# Walking a nanobody across a TerB family protein, one round at a time

The target is a TerB family tellurite resistance protein from an unclassified Butyrivibrio.

Target sequence: MFLHLLKENEKEAFIDLARLAAACNGSVSEEEEITIEQYCAEMGIPLPMSHAHTLEGVLACFQDSDIRSRKIVVFEIIGLIFADGDFDEKESQFIEMIANALGISIHQVQEMLELTGRYLHVLNDILCVIEDDQFE

Starting nanobody, numbered sequentially along the chain: QVQLQESGGGLVQPGGSLRLSCAASGLSLRYAPVSWYRQAPGKERELVATTRHSEDRTQYADSVKGRFTISRDNAKNTVSLQMNSLKPEDTAVYYCNLLRASPYGLREYWGQGTQVTVSS

Co-folded model of the target and the binder:
Amino acid sequence: MFLHLLKENEKEAFIDLARLAAACNGSVSEEEEITIEQYCAEMGIPLPMSHAHTLEGVLACFQDSDIRSRKIVVFEIIGLIFADGDFDEKESQFIEMIANALGISIHQVQEMLELTGRYLHVLNDILCVIEDDQFE
Amino acid sequence: QVQLQESGGGLVQPGGSLRLSCAASGLSLRYAPVSWYRQAPGKERELVATTRHSEDRTQYADSVKGRFTISRDNAKNTVSLQMNSLKPEDTAVYYCNLLRASPYGLREYWGQGTQVTVSS
Repeated sequence: MFLHLLKENEKEAFIDLARLAAACNGSVSEEEEITIEQYCAEMGIPLPMSHAHTLEGVLACFQDSDIRSRKIVVFEIIGLIFADGDFDEKESQFIEMIANALGISIHQVQEMLELTGRYLHVLNDILCVIEDDQFE
Repeated sequence: QVQLQESGGGLVQPGGSLRLSCAASGLSLRYAPVSWYRQAPGKERELVATTRHSEDRTQYADSVKGRFTISRDNAKNTVSLQMNSLKPEDTAVYYCNLLRASPYGLREYWGQGTQVTVSS
């Protein structure tokens, strides 16, 4: 949604973070790989080579990022995890670690989770309208 | 990992009833449109029934109206198809289908199918 607003030095670091998020409960799904490619398309970058990264090392790339970039990063990771199924304990812990490291308060994370849920609900309502009356 | 698992198929005589169930794991059905499709041998897969994330809206193919009822149980994360007054032309593999919109695309999931056979 808002990844094109990230600074150039933040864009590859975001992909590294998204790969860690997608893998936090095992392996990256095909749907998550497609989504990561869509992130690259939005940001206007080629798909970076996958590297072995620590979460701490990737998050250090954002330590001088402004609050807008930090909020965009947290929002987009929440959307990735939420779209692939239920939040499990590992996914919740991953979001909490990212938010803490990026200086995003628990209250702000709760607001982001609520807004993400409402947005996905609206998208699914639109899908239902589109899919209506297929027998006509 | 998302999985849809159909159950409840089998052999039944004309006029009989079956109840199909689709259980989802790794994904909540609460906000997703869920559909039943069927495919008879040598035919294309066809839409049979659909339900919205809101339980107020269901739609059916003309060939099954009044005989089939789709229902959703969000607490069990299942969708069911009650099939009454079954006819030989209802013989098919029945598939559960889930569509889910996300900010980064449409996701589509299929179950493995369950065989329904209606014969005298």

All structures and binding outcomes described here were computed from predicted interfaces, and none has been measured.

## Round 1: A101→E, S102→W, R107→S

All three mutations sat in CDR3. In the parent, A101 lay against the target's L123, N124 and L127, and its backbone hydrogen-bonded to N124. S102 only grazed L120 and L123, while R107 hydrogen-bonded to T35. The combination was predicted to be harmful, and the parent stayed. The new side chains could not be placed reliably, so their contacts are unknown. One plausible reason is that E101 brought a charge to a spot lined by the target's leucines.

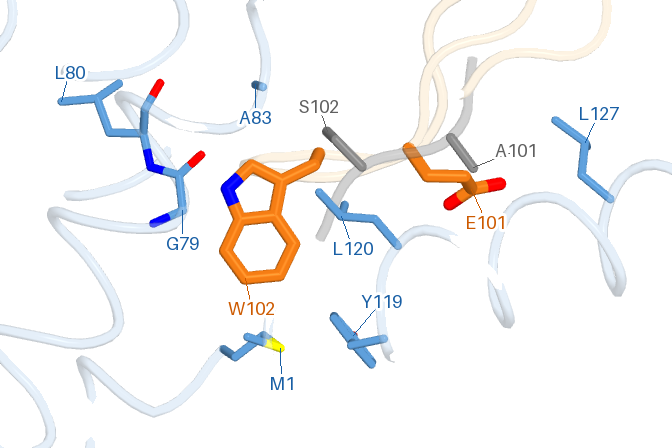
A101→E and S102→W near target residues M1, L120 and L127, with the old side chains in gray, the new ones in orange and the target's residues in blue. In every panel, a dashed line is a polar contact in that particular model; only those that persist from model to model count as bonds in the text.

## Round 2: G26→E, R100→P, R107→S

G26, in CDR1, came near the target's D84. In CDR3, R100 made slight contact with several target residues, among them F82, A83 and N124, and R107 again hydrogen-bonded to T35. The calculation disfavored this set, and the parent was kept. No trustworthy placement emerged for the new residues. A glutamate at 26 probably suited the site poorly, since it would put a second negative charge near D84.

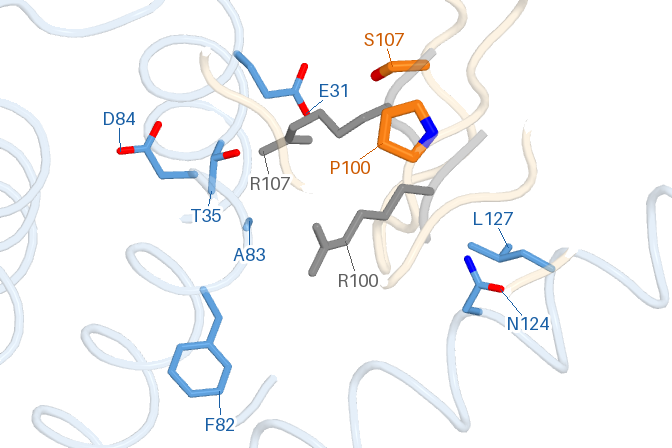
R100→P and R107→S, with target residues E31, T35, F82, A83 and N124 among those drawn.

## Round 3: P103→F, Y104→E, Y109→R

These were CDR3 mutations too. P103 rested on the target's M1, Y119 and L120. Y104 hydrogen-bonded to E76 and to the backbone of M1, its own backbone bonded to Q38, and its ring lay on Q38 and Y39. Y109 merely neared E31. The result was predicted to be neutral, so the parent remained in place. F103 spread onto F75, G79 and T116, and R109 formed a salt bridge with E31, but E104 kept only packing against T35 and Y39. The likeliest reading is that gains in nonpolar and charged contact offset the lost hydrogen bonds.

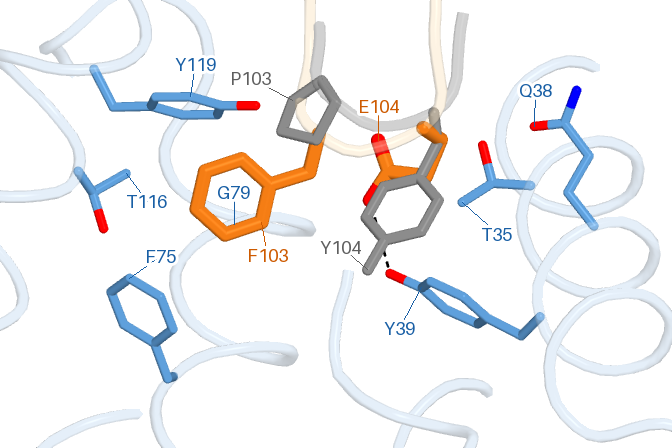
P103→F and Y104→E beside target residues T35, Q38, Y39, F75 and Y119.

## Round 4: R52→Y, L99→F, S102→P

R52, in CDR2, formed a salt bridge with the target's D132 and packed against C128. In CDR3, L99 leaned on E131 and S102 skimmed L120 and L123. The trio underperformed in silico, leaving the parent unchanged. The model gave no dependable positions for the replacements. A large aromatic ring at position 52 may simply have been a poor fit there, though the other two mutations could equally be responsible.

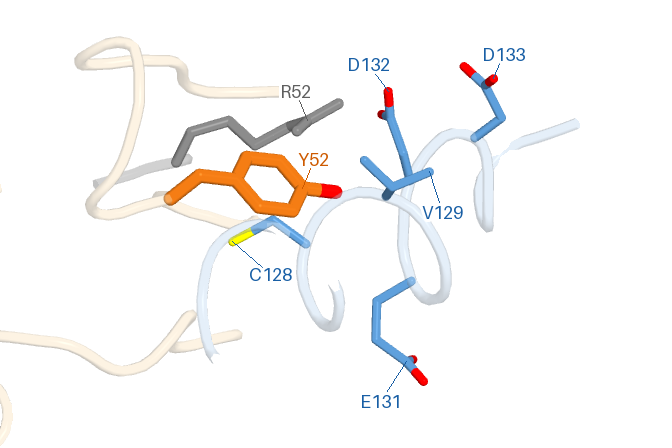
R52→Y near target residues C128, V129, E131 and D132.

## Round 5: L99→R, S102→T

The same two CDR3 positions changed again, from the same parent: L99, lying on the target's E131, and S102, near L120 and L123. This pair was predicted to be beneficial, and both mutations were carried into a new parent. R99 kept the packing on E131 and added a salt bridge to it, while T102 still only brushed L123. Opposite charges meeting at E131 are the probable reason.

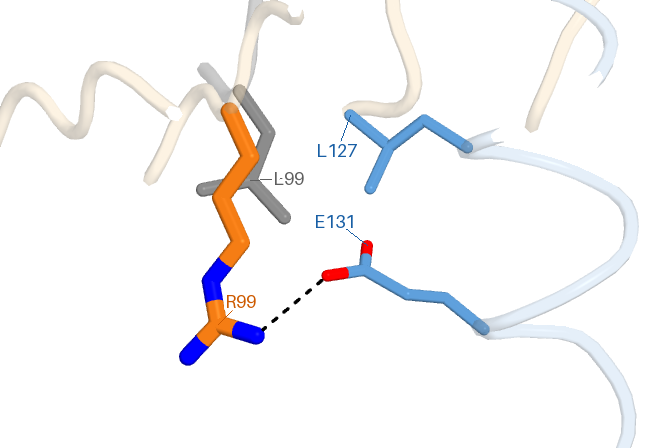
L99→R beside target residues L127 and E131.

## Round 6: R52→W, Q59→L, P103→Y

In CDR2, R52 paired with the target's D132 and touched C128, and Q59 hydrogen-bonded to D133 while packing on F135. In CDR3, P103 sat against Y119 and L123. The calculation disfavored the change, and the parent held. Y103 gained a wide set of contacts, including M1, F75-side neighbors E76 and G79, and a hydrogen bond to T116. W52, however, lost the salt bridge, and L59 lost its hydrogen bonds. Nonpolar side chains were probably a weaker answer to acidic D132 and D133 than polar ones.

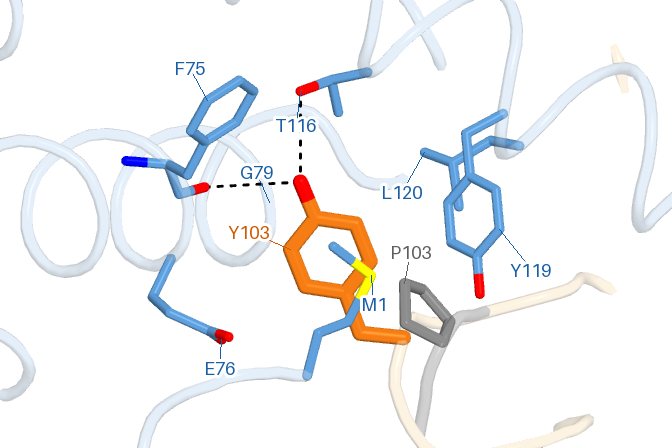
P103→Y among target residues M1, E76, G79, T116 and Y119.

## Round 7: R52→H, R99→F, R100→I

R52 still held its salt bridge to the target's D132 from CDR2. In CDR3, R99 paired with E131, and R100 hydrogen-bonded to the backbone of A83. This combination was predicted to be strongly deleterious, and the parent was retained. None of the three new side chains settled into a reliable position. Removing the positive charge opposite E131 is a reasonable suspect, but the other two losses came with it.

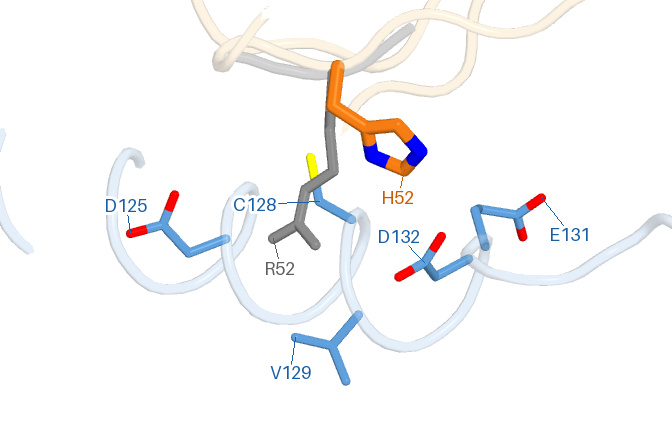
R52→H near target residues D125, C128, E131 and D132.

## Round 8: R99→F, A101→L

Two CDR3 residues changed: R99, with its salt bridge to the target's E131, and A101, tucked against L123, N124 and L127 with a backbone hydrogen bond to N124. The pair fell far behind the parent in silico, and neither mutation was kept. Again the new contacts could not be modelled with confidence. Phenylalanine cannot replace the arginine's charge at E131, which may be part of the cause; the extra size at 101 may be another.

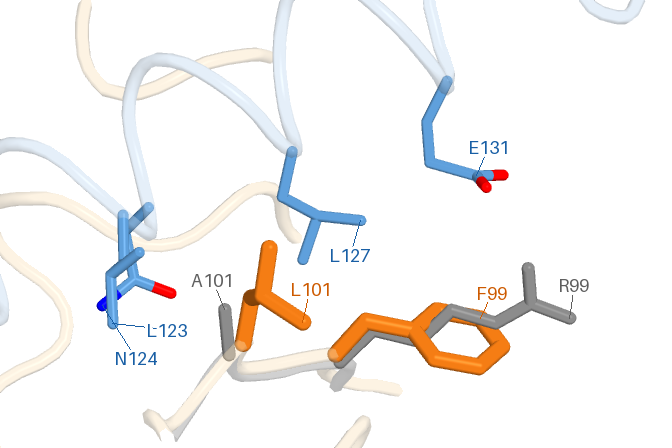
R99→F and A101→L beside target residues L123, N124, L127 and E131.

## Round 9: L27→H, Y31→R, T102→F

In CDR1, L27 packed on the target's D84 and Y31 on H121. T102, in CDR3, hardly met L123. The set was predicted to be harmful, so the parent stood. H27 lost the packing on D84, R31 still reached H121, and F102 turned to A83. These modest shifts do not clearly explain the result.

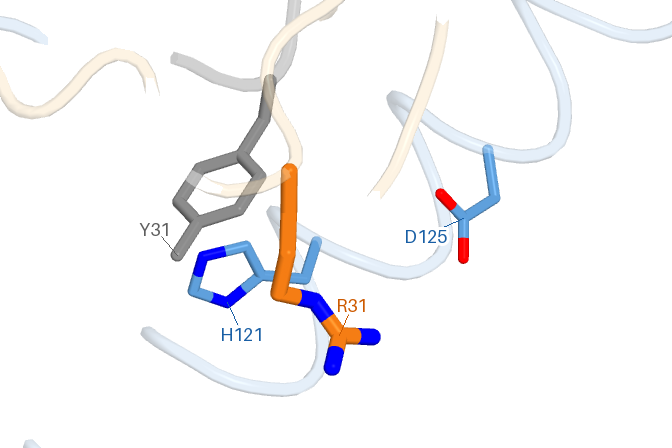
Y31→R near target residues H121 and D125.

## Round 10: H53→S, G105→A, R107→F

H53, in CDR2, hydrogen-bonded to the target's D125. In CDR3, G105 had no steady partner, and R107 was loosely placed near E31, T35 and Q38. The mutations were favored by the calculation, and all three joined the parent. S53 kept the hydrogen bond to D125, A105 came near I34, and F107 packed on E31 and I34. Elsewhere, Q59 lost its hydrogen bonds to D133. A nonpolar ring against I34 is a likely contributor, though no mutation was tested alone.

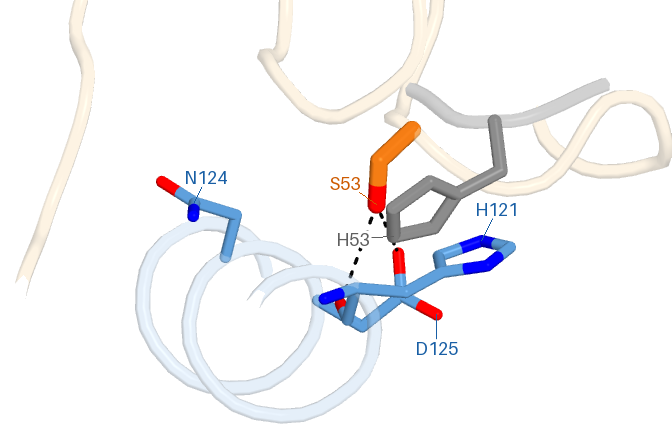
H53→S near target residues H121, N124 and D125, with the old binder laid onto the new pose.

## Round 11: P33→V, R52→S, R100→Q

P33, in CDR1, packed on the target's N124 and C128. R52, in CDR2, had its salt bridge to D132, and R100, in CDR3, hydrogen-bonded to the backbone of A83. The trio outperformed the parent in silico and became the new one. V33 kept its contacts, S52 hydrogen-bonded to D125, and Q100 only touched A83 and N124 lightly. Elsewhere, R30 formed a salt bridge with D86 and S53 a hydrogen bond with H121. These new polar links may have compensated for the two that were lost.

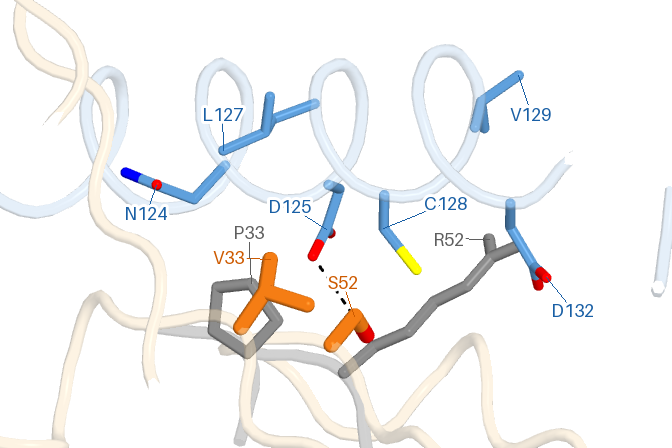
P33→V and R52→S among target residues N124, D125, C128 and D132.

## Round 12: Y31→H, Q59→Y

Y31, in CDR1, now packed on the target's F82, G117, L120 and H121, and its backbone hydrogen-bonded to N124. Q59, in CDR2, lay on F135. The double mutation was predicted to be deleterious, and the parent was not replaced. H31 kept L120 and the backbone bond but lost its other packing, while Y59 stayed on F135. The smaller, more polar ring at 31 probably covered this surface less well.

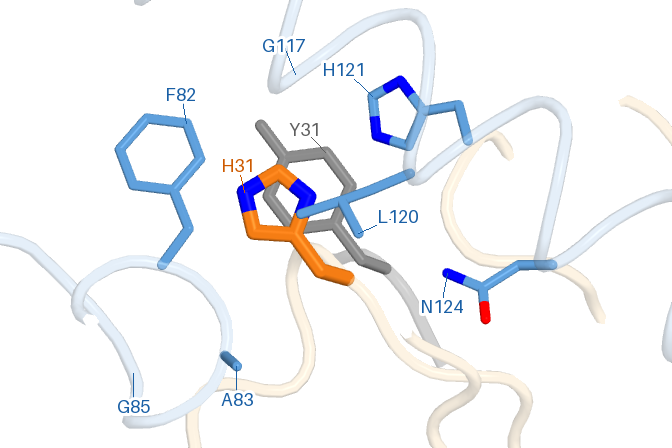
Y31→H near target residues F82, G117, L120, H121 and N124.

## Round 13: Q59→F, T102→P

Q59 rested on the target's F135, and T102, in CDR3, skirted L120 and L123. The pair was predicted to be severely harmful, and the parent survived. F59 moved to D132 and Q134, and P102 stayed near L123. Contacts were also lost elsewhere: L47 with F135, A101 with L123, and P103 with M1. An aromatic ring set against acidic and polar residues is one possible cause.

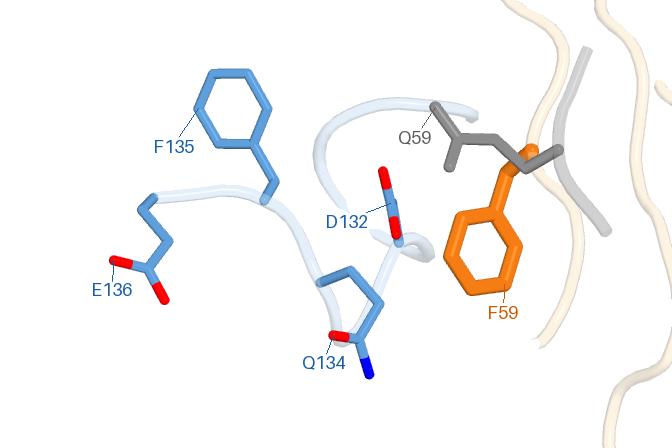
Q59→F near target residues D132, Q134 and F135.

## Round 14: S52→T, S53→G, R57→E

All three were CDR2 residues. S52 hydrogen-bonded to the target's D125, S53 to H121, and R57 packed on V129. The group underperformed in silico, and the parent was kept. T52 preserved the bond to D125 and added C128, but G53 had no side chain to bond H121, and E57 ended up near D125. Another negative charge beside that aspartate was probably unwelcome.

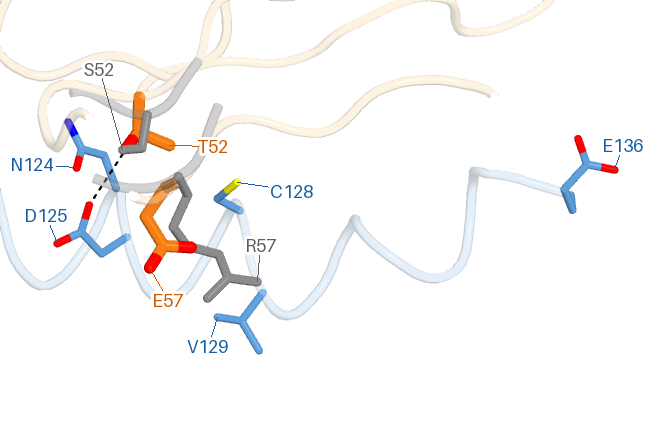
S52→T and R57→E beside target residues D125, C128 and V129.

## Round 15: Y31→F, A101→Y, Y104→R

Y31 covered the target's F82, G117, L120 and H121. In CDR3, A101 packed on L123 with its backbone bonded to N124, and Y104 hydrogen-bonded to E42, E76 and the backbone of M1 while packing on T35, Q38, Y39 and E76. The calculation strongly disfavored this set, so the parent remained. F31 and Y101 kept the contacts of the residues they replaced. R104 formed salt bridges with E42 and E76 but lost M1 and T35. The contacts alone do not account for so large a drop.

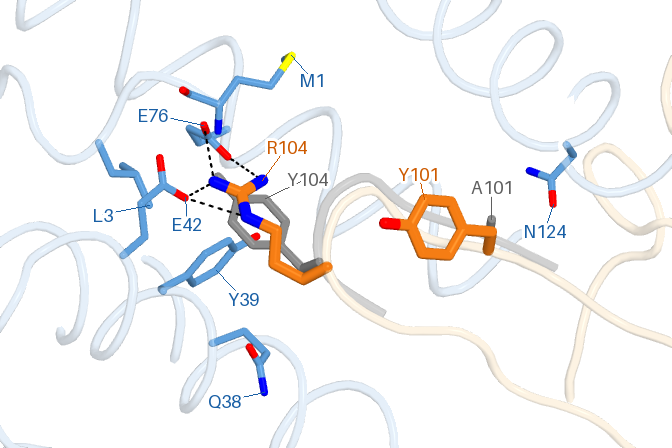
A101→Y and Y104→R near target residues M1, Q38, Y39, E42, E76 and N124.

## Round 16: T102→A, P103→F, Y109→R

In CDR3, T102 hovered near the target's L120 and L123, P103 packed on M1 and Y119, and Y109 hydrogen-bonded to E31. The mutations were predicted to be harmful, and the parent held its place. Yet A102 packed on A83, F103 reached F75, G79, T116 and L120, and R109 formed a salt bridge with E31. The richer contacts leave the result unexplained.

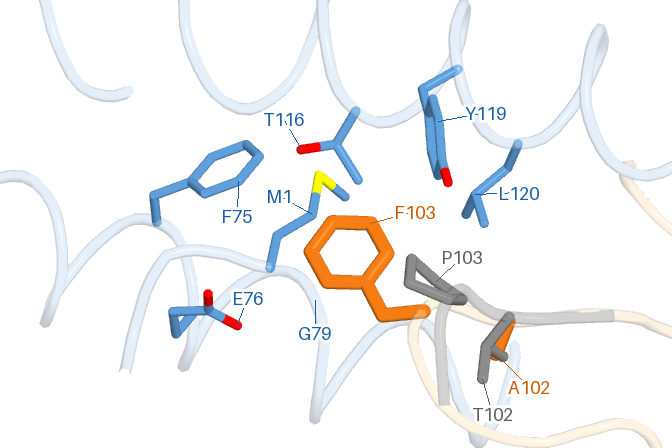
T102→A and P103→F near target residues M1, F75, T116, Y119 and L120.

## The best design

The parent from round 11 finished as the overall best, and was predicted to be far better than the start. It combines P33→V, R52→S, H53→S, L99→R, R100→Q, S102→T, G105→A and R107→F. Its modelled interface carries only moderate confidence.

Best nanobody: QVQLQESGGGLVQPGGSLRLSCAASGLSLRYAVVSWYRQAPGKERELVATTSSSEDRTQYADSVKGRFTISRDNAKNTVSLQMNSLKPEDTAVYYCNLRQATPYALFEYWGQGTQVTVSS

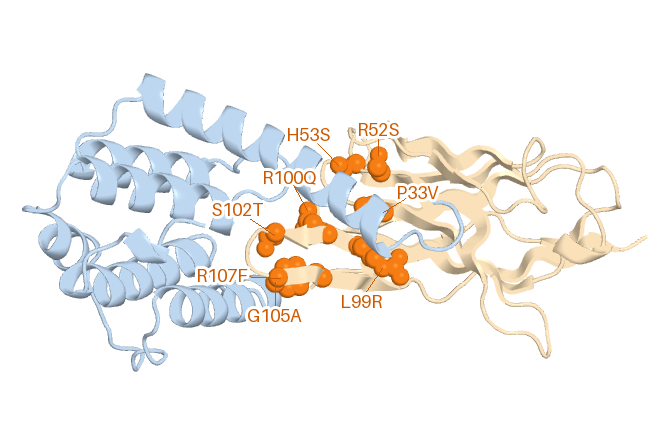
The whole final complex, with the target in pale blue, the binder in pale orange and the side chains that differ from the start as orange spheres.

## What this target wants from a binder

The predictions favor a nanobody that matches a surface of mixed character, with nonpolar patches beside many acidic residues. At position 99, they favor arginine facing the target's E131; both phenylalanine sets there did worse, though always with other changes. Position 31 favors tyrosine, whose ring spans F82, L120 and H121. Position 107 appears to suit phenylalanine against I34, and position 104 tyrosine, which combines packing with hydrogen bonds.

In CDR2, small polar residues are favored: serine at 52 and 53, near D125 and H121. Bulky aromatic residues at 52 always appeared in losing sets. Glutamine at 59 outlasted leucine, tyrosine and phenylalanine, and alanine at 101 outlasted glutamate, leucine and tyrosine.

The predictions advise against adding negative charge near D84 or D125. They also caution against trusting contact counts: larger residues at 103, and arginine at 104 or 109, gained contacts or salt bridges without a predicted benefit. Since nearly every round changed several residues together, these preferences are best treated as hypotheses to test one mutation at a time.